Client: My target is a diguanylate cyclase from an unclassified Chloroflexota bacterium, or possibly one domain of it: MVFGRKPKDESRPEEIEAAAPRSGEASLRDELGMYHLWYLERRLKDELARAARKEGIFSLVCWRLRGLPGETIPDELVAKAAEIISGGLRTYDVFARVDEERFVALLFDAEQQPATTAAFRIKGDMQVQMQTTGRWQAGVATFPQDGVAGDSLIQAAFRRLAEDSRAAA

My starting design is an 86-residue minibinder: NLVKAFHAVYDSDTLEEFLEHLKEILEFMKENPKISKALKQALMEGFIFVFFFKLKNAPEYSDEEKAEFLKQFMELYEEFEELMKQ

In silico complex, binder last:
């Protein structure tokens, strides 16, 4: 099961074979300091099971930084984005990089409205602090109102991300 | 500063507070021509999205109250449009 692969846009690897996690916090994070995507996928699976049993709520938030034509997004820009996202989330929230352009966060116990507000506040921070005005999109999906299966929630969040910055709501 | 100003908009607990802070950041934008038109536009787009999202999902307000909030928002948006012409 591959979370966050571009399931609709282009040819996609059907699966990312994750490296086995090492002991300790360092093995859960990549060289830029973000959690590996497989870790977020694990947490999402666990939270889906918990929220279904407890009538709980959580939100997925995603952001996309559009690459300029012919550009590979520099590691410094990705590291700055990770810093801003981390600073805008609660300590126990989890975020990871999905691919070159996309980030995803799991916001525990977050209802749709506060999650949407947080997503757009962080988008604003990135545009102001990274000189990336107009290059960011955001999207949100909330369990259970946007779906009760992981794939449904992911699909809703990325659909809304793709729609952001194209038309007024 | 700019970051503090737009955080106040997003961190508002009510639509009345949202609109009050939106008016404040609009004045801040008027006083700070160094802020590019592109950035002013990008921030306003986020405010538009979140305002309408909050308006749609606010069952505690009557239709009349929602209409009044929308009227106030549209007046501020007109001020923003005039600012962007300068």
């Amino acid at each position: 099961m591959v979370f966050g692969r571009k399931p609709k846009d282009e040819s996609r690897p059907e699966e990312i074979e994750a490296a086995a996690p090492r002991s300790g916090e360092a093995s859960l994070r990549d060289e830029l300091g973000m959690y590996h995507l497989w870790y977020l996928e694990r947490r999402l699976k666990d939270e889906l099971a918990r929220a279904a049993r407890k009538e709980g709520i959580f939100s997925l938030v995603c952001w996309r930084l559009r690459g300029l034509p012919g550009e590979t997004i520099p590691d410094e820009l990705v590291a700055k984005a990770a810093e801003i996202i981390s600073g805008g989330l609660r300590t126990y929230d989890v975020f990871a990089r999905v691919d070159e352009e996309r980030f995803v966060a799991l916001l525990f116990d977050a209802e749709q409205q506060p999650a949407t507000t947080a997503a757009f506040r962080i988008k604003g921070d990135m545009q102001v602090q990274m000189q990336t005005t107009g290059r960011w999109q955001a999207g949100v999906a909330t369990f259970p109102q946007d779906g009760v299966a992981g794939d449904s929630l992911i699909q809703a969040a990325f659909r809304r991300l793709a729609e952001d910055s194209r038309a007024a709501a | 500063n700019l970051v503090k100003a737009f955080h106040a908009v997003y961190d508002s607990d009510t639509l009345e507070e949202f609109l009050e802070h939106l008016k404040e950041i609009l004045e801040f934008m008027k006083e700070n021509p160094k802020i590019s038109k592109a950035l002013k536009q990008a921030l306003m787009e986020g405010f538009i999205f979140v305002f309408f999202f909050k308006l749609k999902n606010a069952p505690e307000y009557s239709d009349e109250e929602k209409a009044e909030f929308l009227k106030q928002f549209m007046e501020l948006y007109e001020e923003f449009e005039e600012l962007m012409k300068q």

Where do they meet?

Consultant: The structures and outcomes I describe are computed predictions, plausible but unmeasured. The site is mostly helical, and every target residue I mention is numbered above 100. On binder helix 1, Leu2 and Phe6 touch target Val128, His7 hydrogen-bonds to Asp125, Tyr10 lies against Thr117, Phe120 and Arg121, and Asp11 forms a salt bridge with Arg121. On binder helix 3, Leu39 meets Val128 and Thr133, Phe49 and Val50 meet Phe120, and Phe53 and Lys54 sit by Gln113.

Client: Does Tyr10→Phe in helix 1 improve the fit to the target?

Consultant: No, predicted binding is much worse. Phenylalanine keeps the ring that rests against target Thr117, Phe120 and Arg121 and drops only the hydroxyl, yet this design has no reliable placement. The contacts don't explain so large an effect.

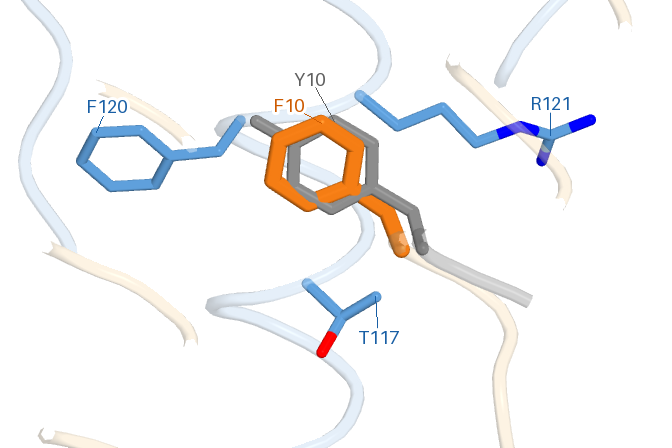
Tyr10→Phe overlaid on the earlier pose, with the old side chain gray, the new one orange, and target Thr117, Phe120 and Arg121 blue. Throughout, dashed lines are the polar contacts of just the one model drawn; the text counts only contacts that most of the models share.

Client: Does the Tyr10→Leu design bind less well than the starting one?

Consultant: Yes, it is predicted to bind far less well. Leucine replaces a flat ring with a shorter, branched group that may cover the same patch poorly, though no dependable complex emerges to show it. The starting design remains the current lead.

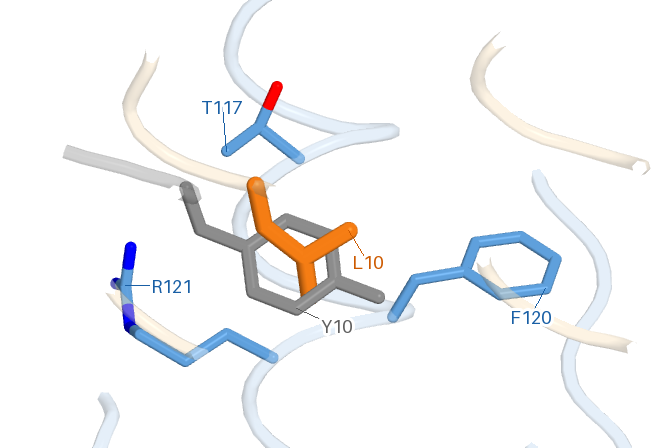
Tyr10→Leu beside target Thr117, Phe120 and Arg121.

Client: I'm curious whether Phe49→Val in helix 3 leaves the target bound more firmly.

Consultant: Yes, more firmly in the model. Valine gives up the ring's contact with target Thr116 but keeps Phe120. Binder Val50 now reaches Thr116 and Thr117, and Glu45 hydrogen-bonds to target Ser165, although Phe53 loses Gln113. The smaller side chain may let its neighbours settle closer. This becomes the current lead.

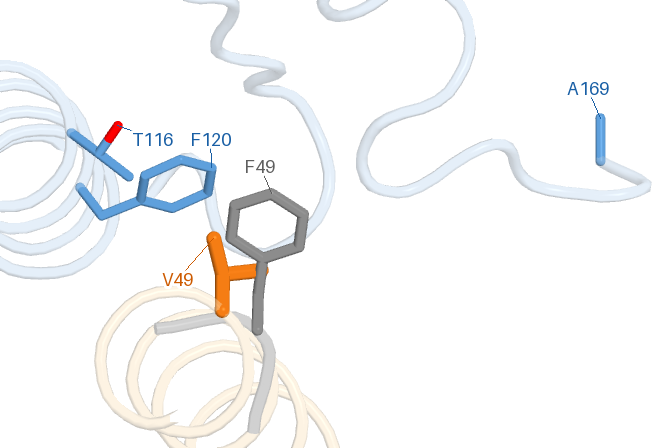
Phe49→Val with target Thr116, Phe120 and Ala169.

Client: Do His7→Tyr and Leu39→Val together weaken or strengthen the association?

Consultant: They weaken the predicted association greatly. In the current lead, His7 hydrogen-bonds to target Arg121 and Asp125, while Leu39 touches Val128 and Thr133. Tyrosine may be too bulky or valine too short, but the design cannot be placed with confidence, and neither mutation can be singled out.

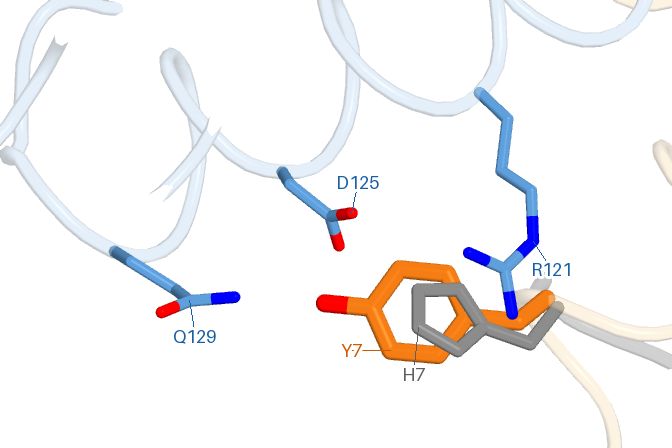
His7→Tyr overlaid on the earlier pose, with target Arg121, Asp125 and Gln129.

Client: True or false: Asp11→Glu with Phe53→Asn changes binding very little.

Consultant: False; computed binding deteriorates sharply, leaving no trustworthy pose. Glutamate keeps the charge that pairs with target Arg121 but lengthens its reach, while asparagine puts a small polar group where a ring meets Gln112 and Thr116. Either or both could be responsible.

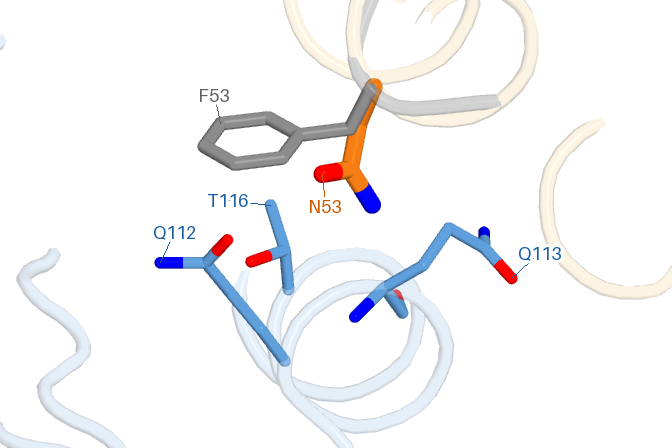
Phe53→Asn overlaid on the earlier pose, with target Gln112, Gln113 and Thr116.

Client: Does Val49→Met improve complementarity at the interface?

Consultant: No, modelled binding worsens. Methionine still touches target Phe120, but binder Val50 loses Thr116 and Thr117, and Glu45 loses its hydrogen bond to Ser165. Those are the contacts that come with Val49, which suggests that a longer side chain holds helix 3 away. Valine stays.

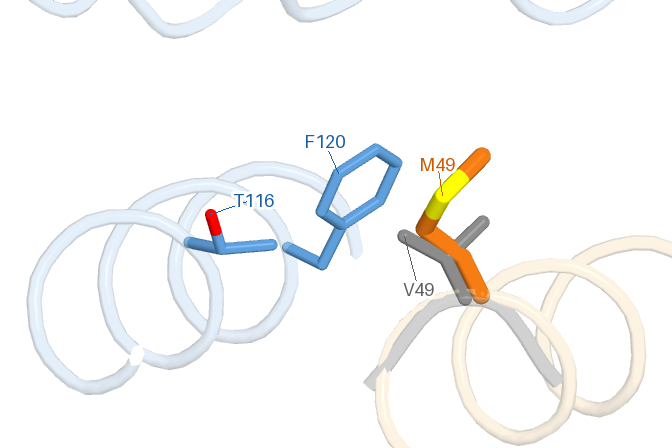
Val49→Met beside target Thr116 and Phe120.

Client: Does the Asp11→Ala design bind less well than the current lead?

Consultant: Yes, far less well by prediction. Alanine has no carboxylate to pair with target Arg121, and the binder finds no convincing position. I infer that this salt bridge helps anchor helix 1.

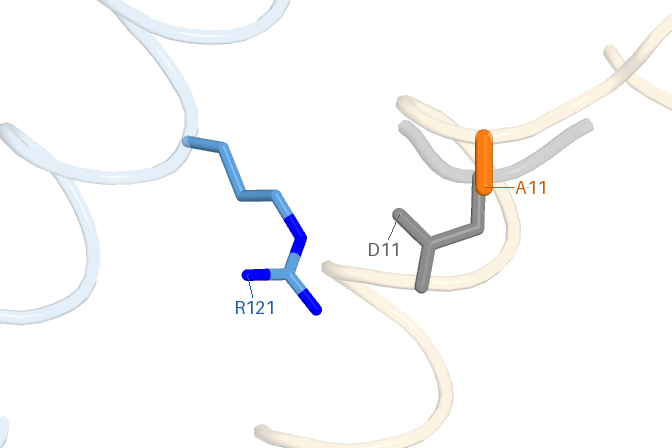
Asp11→Ala overlaid on the earlier pose, with target Arg121.

Client: I wonder whether Phe53→Val leaves the target held more firmly.

Consultant: Yes, a firmer hold is expected. Valine keeps the contacts with target Gln112 and Thr116 and adds Gln113, while binder Asn57 gains a hydrogen bond to Gln112. A compact side chain seems to suit this polar end of the site, even though binder Glu45 now approaches the similarly charged target Asp164. Val53 joins Val49 in the current lead.

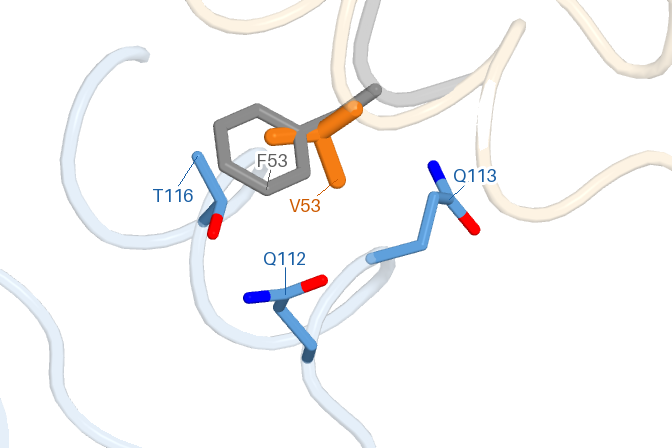
Phe53→Val with target Gln112, Gln113 and Thr116.

Client: Do Ala38→Glu and Gly46→Asn, both in helix 3, weaken or strengthen the association?

Consultant: They strengthen it in the model. Ala38 only grazes target Arg135, and Gly46 hardly reaches Phe120. Now Glu38 rests on Thr133, and Asn46 lies against Phe120 and Lys123, hydrogen-bonding to Lys123 and Gln127. Binder Leu39 picks up Thr133, while Glu45 leaves both Ser165 and the unfavorable Asp164. Filling a gap with an amide plausibly helps, but the two mutations aren't separated. Both enter the current lead.

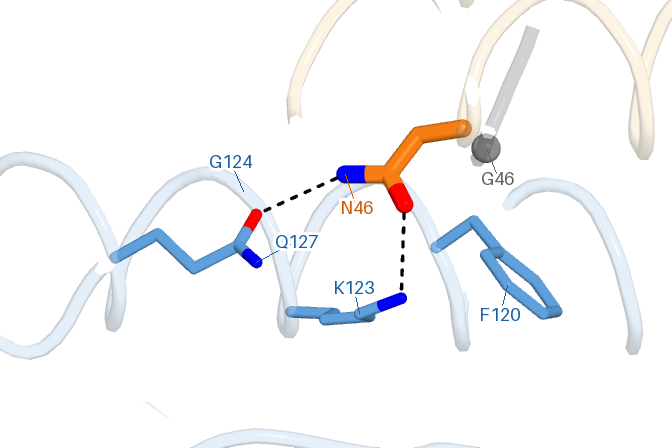
Gly46→Asn with target Phe120, Lys123, Gly124 and Gln127.

Client: True or false: Leu39→Ala makes little difference to binding.

Consultant: False; predicted binding deteriorates. Leucine spans target Gln127, Val128 and Thr133, whereas alanine just brushes Thr133. Binder Leu2 also loses Val128, so the larger side chain probably supports a hydrophobic cluster involving both binder helices.

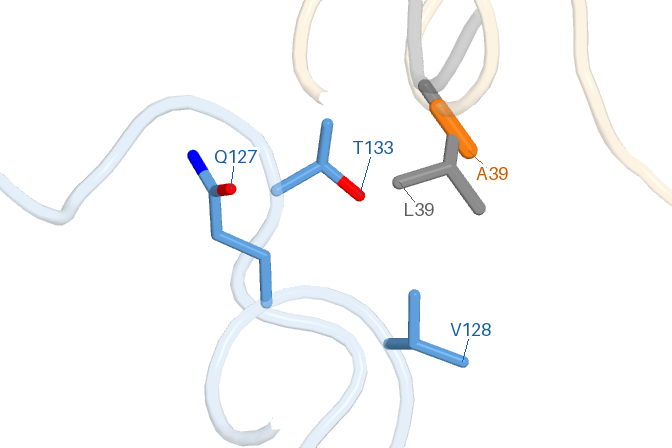
Leu39→Ala beside target Gln127, Val128 and Thr133.

Client: Does Glu45→Trp in helix 3 improve the fit?

Consultant: No, computed binding is about unchanged. Glutamate scarcely meets target Ser165. Tryptophan hydrogen-bonds to Asp164 and leans on Ala167, but binder Asn57 loses its bond to Gln112. The changes may cancel, or this edge of the site may matter little. The current lead keeps Glu45.

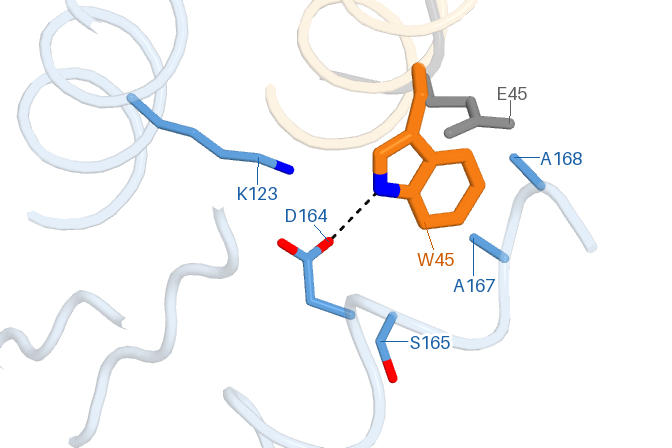
Glu45→Trp with target Lys123, Asp164, Ser165, Ala167 and Ala168.

Client: Does the design with Leu2→Ile and Leu39→Arg bind less well than the current lead?

Consultant: Yes, much less well in the prediction. Both leucines touch target Val128, but Ile2 makes no consistent contact, and Arg39 instead hydrogen-bonds to the Gln127 backbone. The binder shifts, taking Glu38 off Thr133, and Val53 and Asn57 off Gln112. Disrupted hydrophobic packing around Val128 is a likely cause, though each mutation's share is unknown.

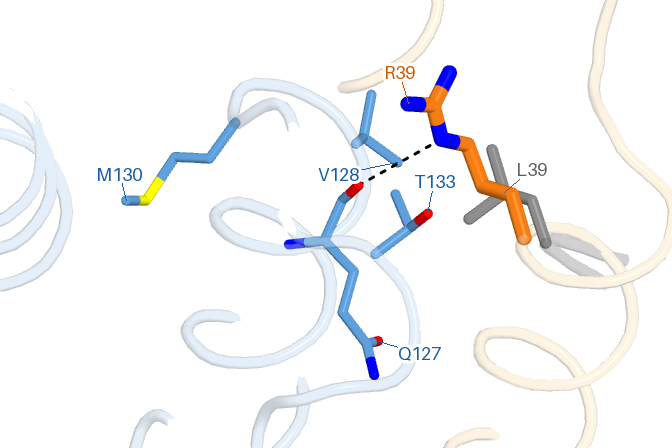
Leu39→Arg with target Gln127, Val128, Met130 and Thr133.

Client: I'd like to know whether His7→Asp with Val50→Ala gives a firmer hold.

Consultant: No, the expected hold is far weaker, with no reliable arrangement of the complex. Aspartate would put a negative charge where histidine hydrogen-bonds to the acidic target Asp125, and alanine trims the side chain touching Thr117. Repulsion and lost packing are both possible explanations.

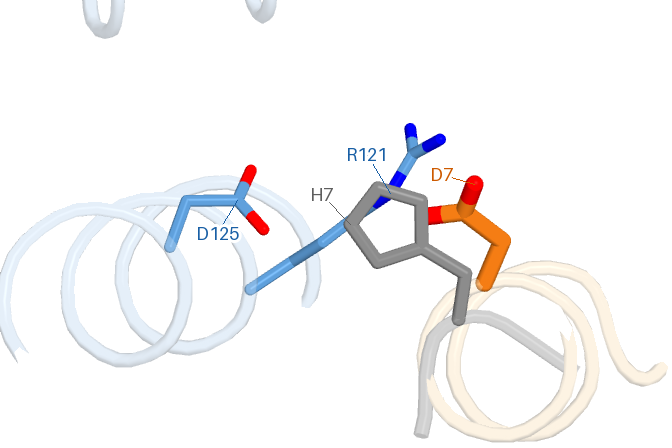
His7→Asp overlaid on the earlier pose, with target Arg121 and Asp125.

Client: Do Val3→Leu and Phe6→Arg in helix 1 weaken or strengthen the association?

Consultant: Neither, to any clear degree, in the model. Val3 touches target Val128 and Gln129, and Phe6 touches Val128. In their place, Leu3 meets Asp125, while Arg6 forms a salt bridge with Asp125, lies over Gly124 and hydrogen-bonds to the Arg121 backbone. Binder Tyr10 loses Phe120. The polar gains seem to offset the lost packing, and neither mutation is kept.

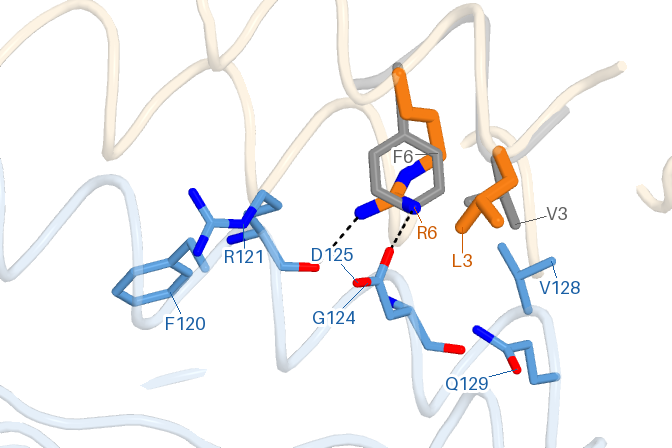
Val3→Leu and Phe6→Arg with target Phe120, Arg121, Gly124, Asp125, Val128 and Gln129.

Client: True or false: Asp11→His changes binding very little.

Consultant: False; predicted binding falls steeply. The salt bridge to target Arg121 gives way to a glancing contact. Histidine is mostly uncharged, so this agrees with the alanine design in suggesting that negative charge matters here.

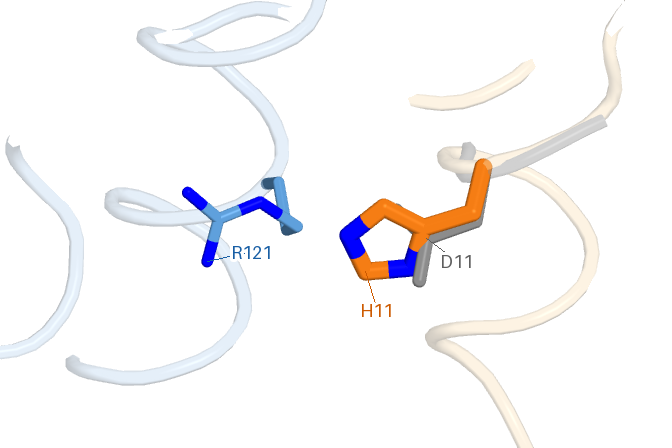
Asp11→His beside target Arg121.

Client: Does Tyr10→Phe improve complementarity when made in the current lead?

Consultant: No, modelled binding is about the same. Phenylalanine keeps target Phe120 and Arg121 and adds Thr117, while binder Leu43 loses Val128. The hydroxyl appears dispensable here, although the same mutation is very damaging in the starting design. Perhaps the revised helix 3 makes the interface more tolerant. Tyr10 stays.

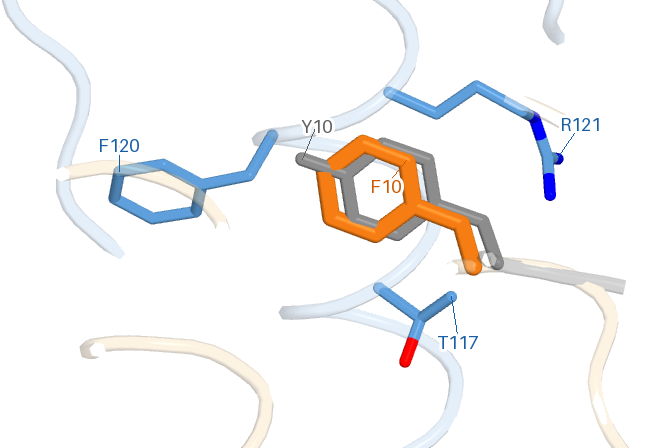
Tyr10→Phe with target Thr117, Phe120 and Arg121.

Client: Does the Asn46→Leu design bind less well than the current lead?

Consultant: Yes, it is predicted to bind far less well, and its position on the target is uncertain. Leucine is similar in size to asparagine, but its side chain cannot hydrogen-bond to target Lys123 or Gln127. That suggests this position needs polar chemistry as well as bulk, despite the neighbouring Phe120.

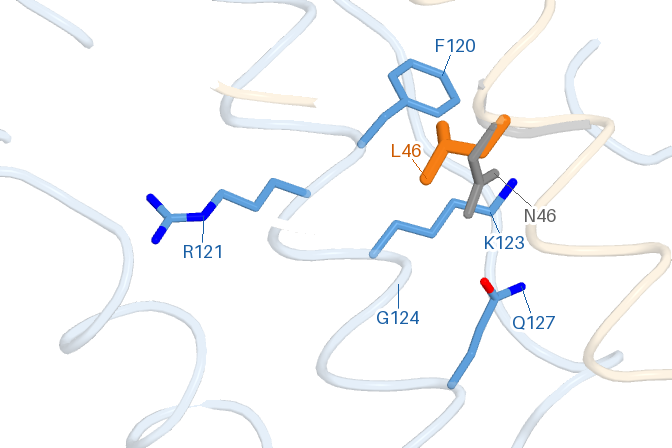
Asn46→Leu overlaid on the earlier pose, with target Phe120, Arg121, Lys123, Gly124 and Gln127.

Client: I'm curious whether Val49→Phe now leaves the target bound more firmly.

Consultant: No, less firmly in the model. The restored ring touches target Thr116 as well as Phe120, but binder Val50 loses Thr117 and Val53 loses Gln112. As with methionine, bulk here seems to cost the neighbours their contacts.

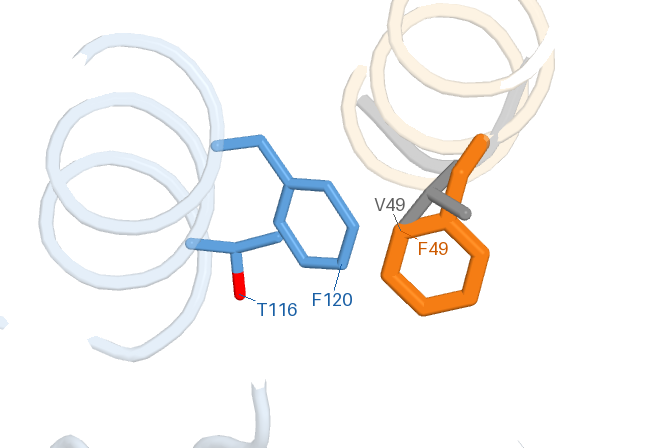
Val49→Phe beside target Thr116 and Phe120.

Client: Which design is best overall?

Consultant: The one carrying Ala38→Glu, Gly46→Asn, Phe49→Val and Phe53→Val. It is predicted to bind far better than the start, with a confidently modelled interface.

Its sequence is: NLVKAFHAVYDSDTLEEFLEHLKEILEFMKENPKISKELKQALMENFIVVFFVKLKNAPEYSDEEKAEFLKQFMELYEEFEELMKQ

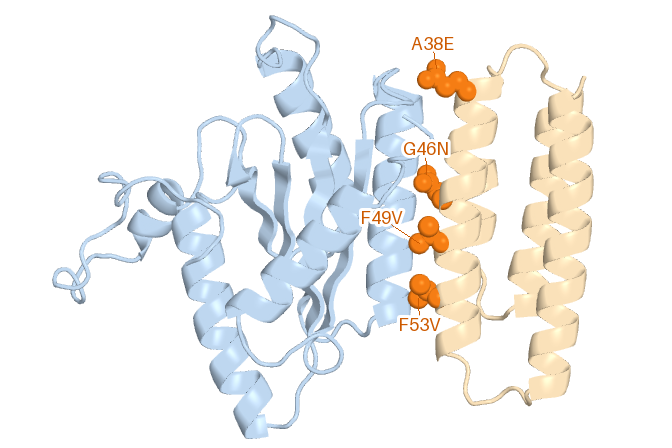
The final complex, with the target pale blue, the binder pale orange, and side chains that differ from the start as orange spheres.

Client: What does this target want from a binder?

Consultant: On helix 1, the predictions favor Asp11 paired with target Arg121, and an aromatic ring at position 10 against Phe120 and Arg121, with tyrosine the safer choice across backgrounds. His7 supplies a hydrogen bond to Asp125, although its contribution is never isolated.

On helix 3, they favor hydrophobic Leu39 against target Val128, a hydrogen-bonding Asn46 facing Lys123 and Gln127, and compact valines at 49 and 53, which appear to let the helix settle along the stretch from Gln112 to Phe120. Position 45, and positions 3 and 6 together, accept the replacements tried without a clear gain.

They argue against removing the charge at 11, cutting Leu39 back to alanine, swapping the amide at 46 for a hydrophobic group, or putting bulky side chains at 49 and 53. On this surface, a side chain's new contacts have to be weighed against those its neighbours lose.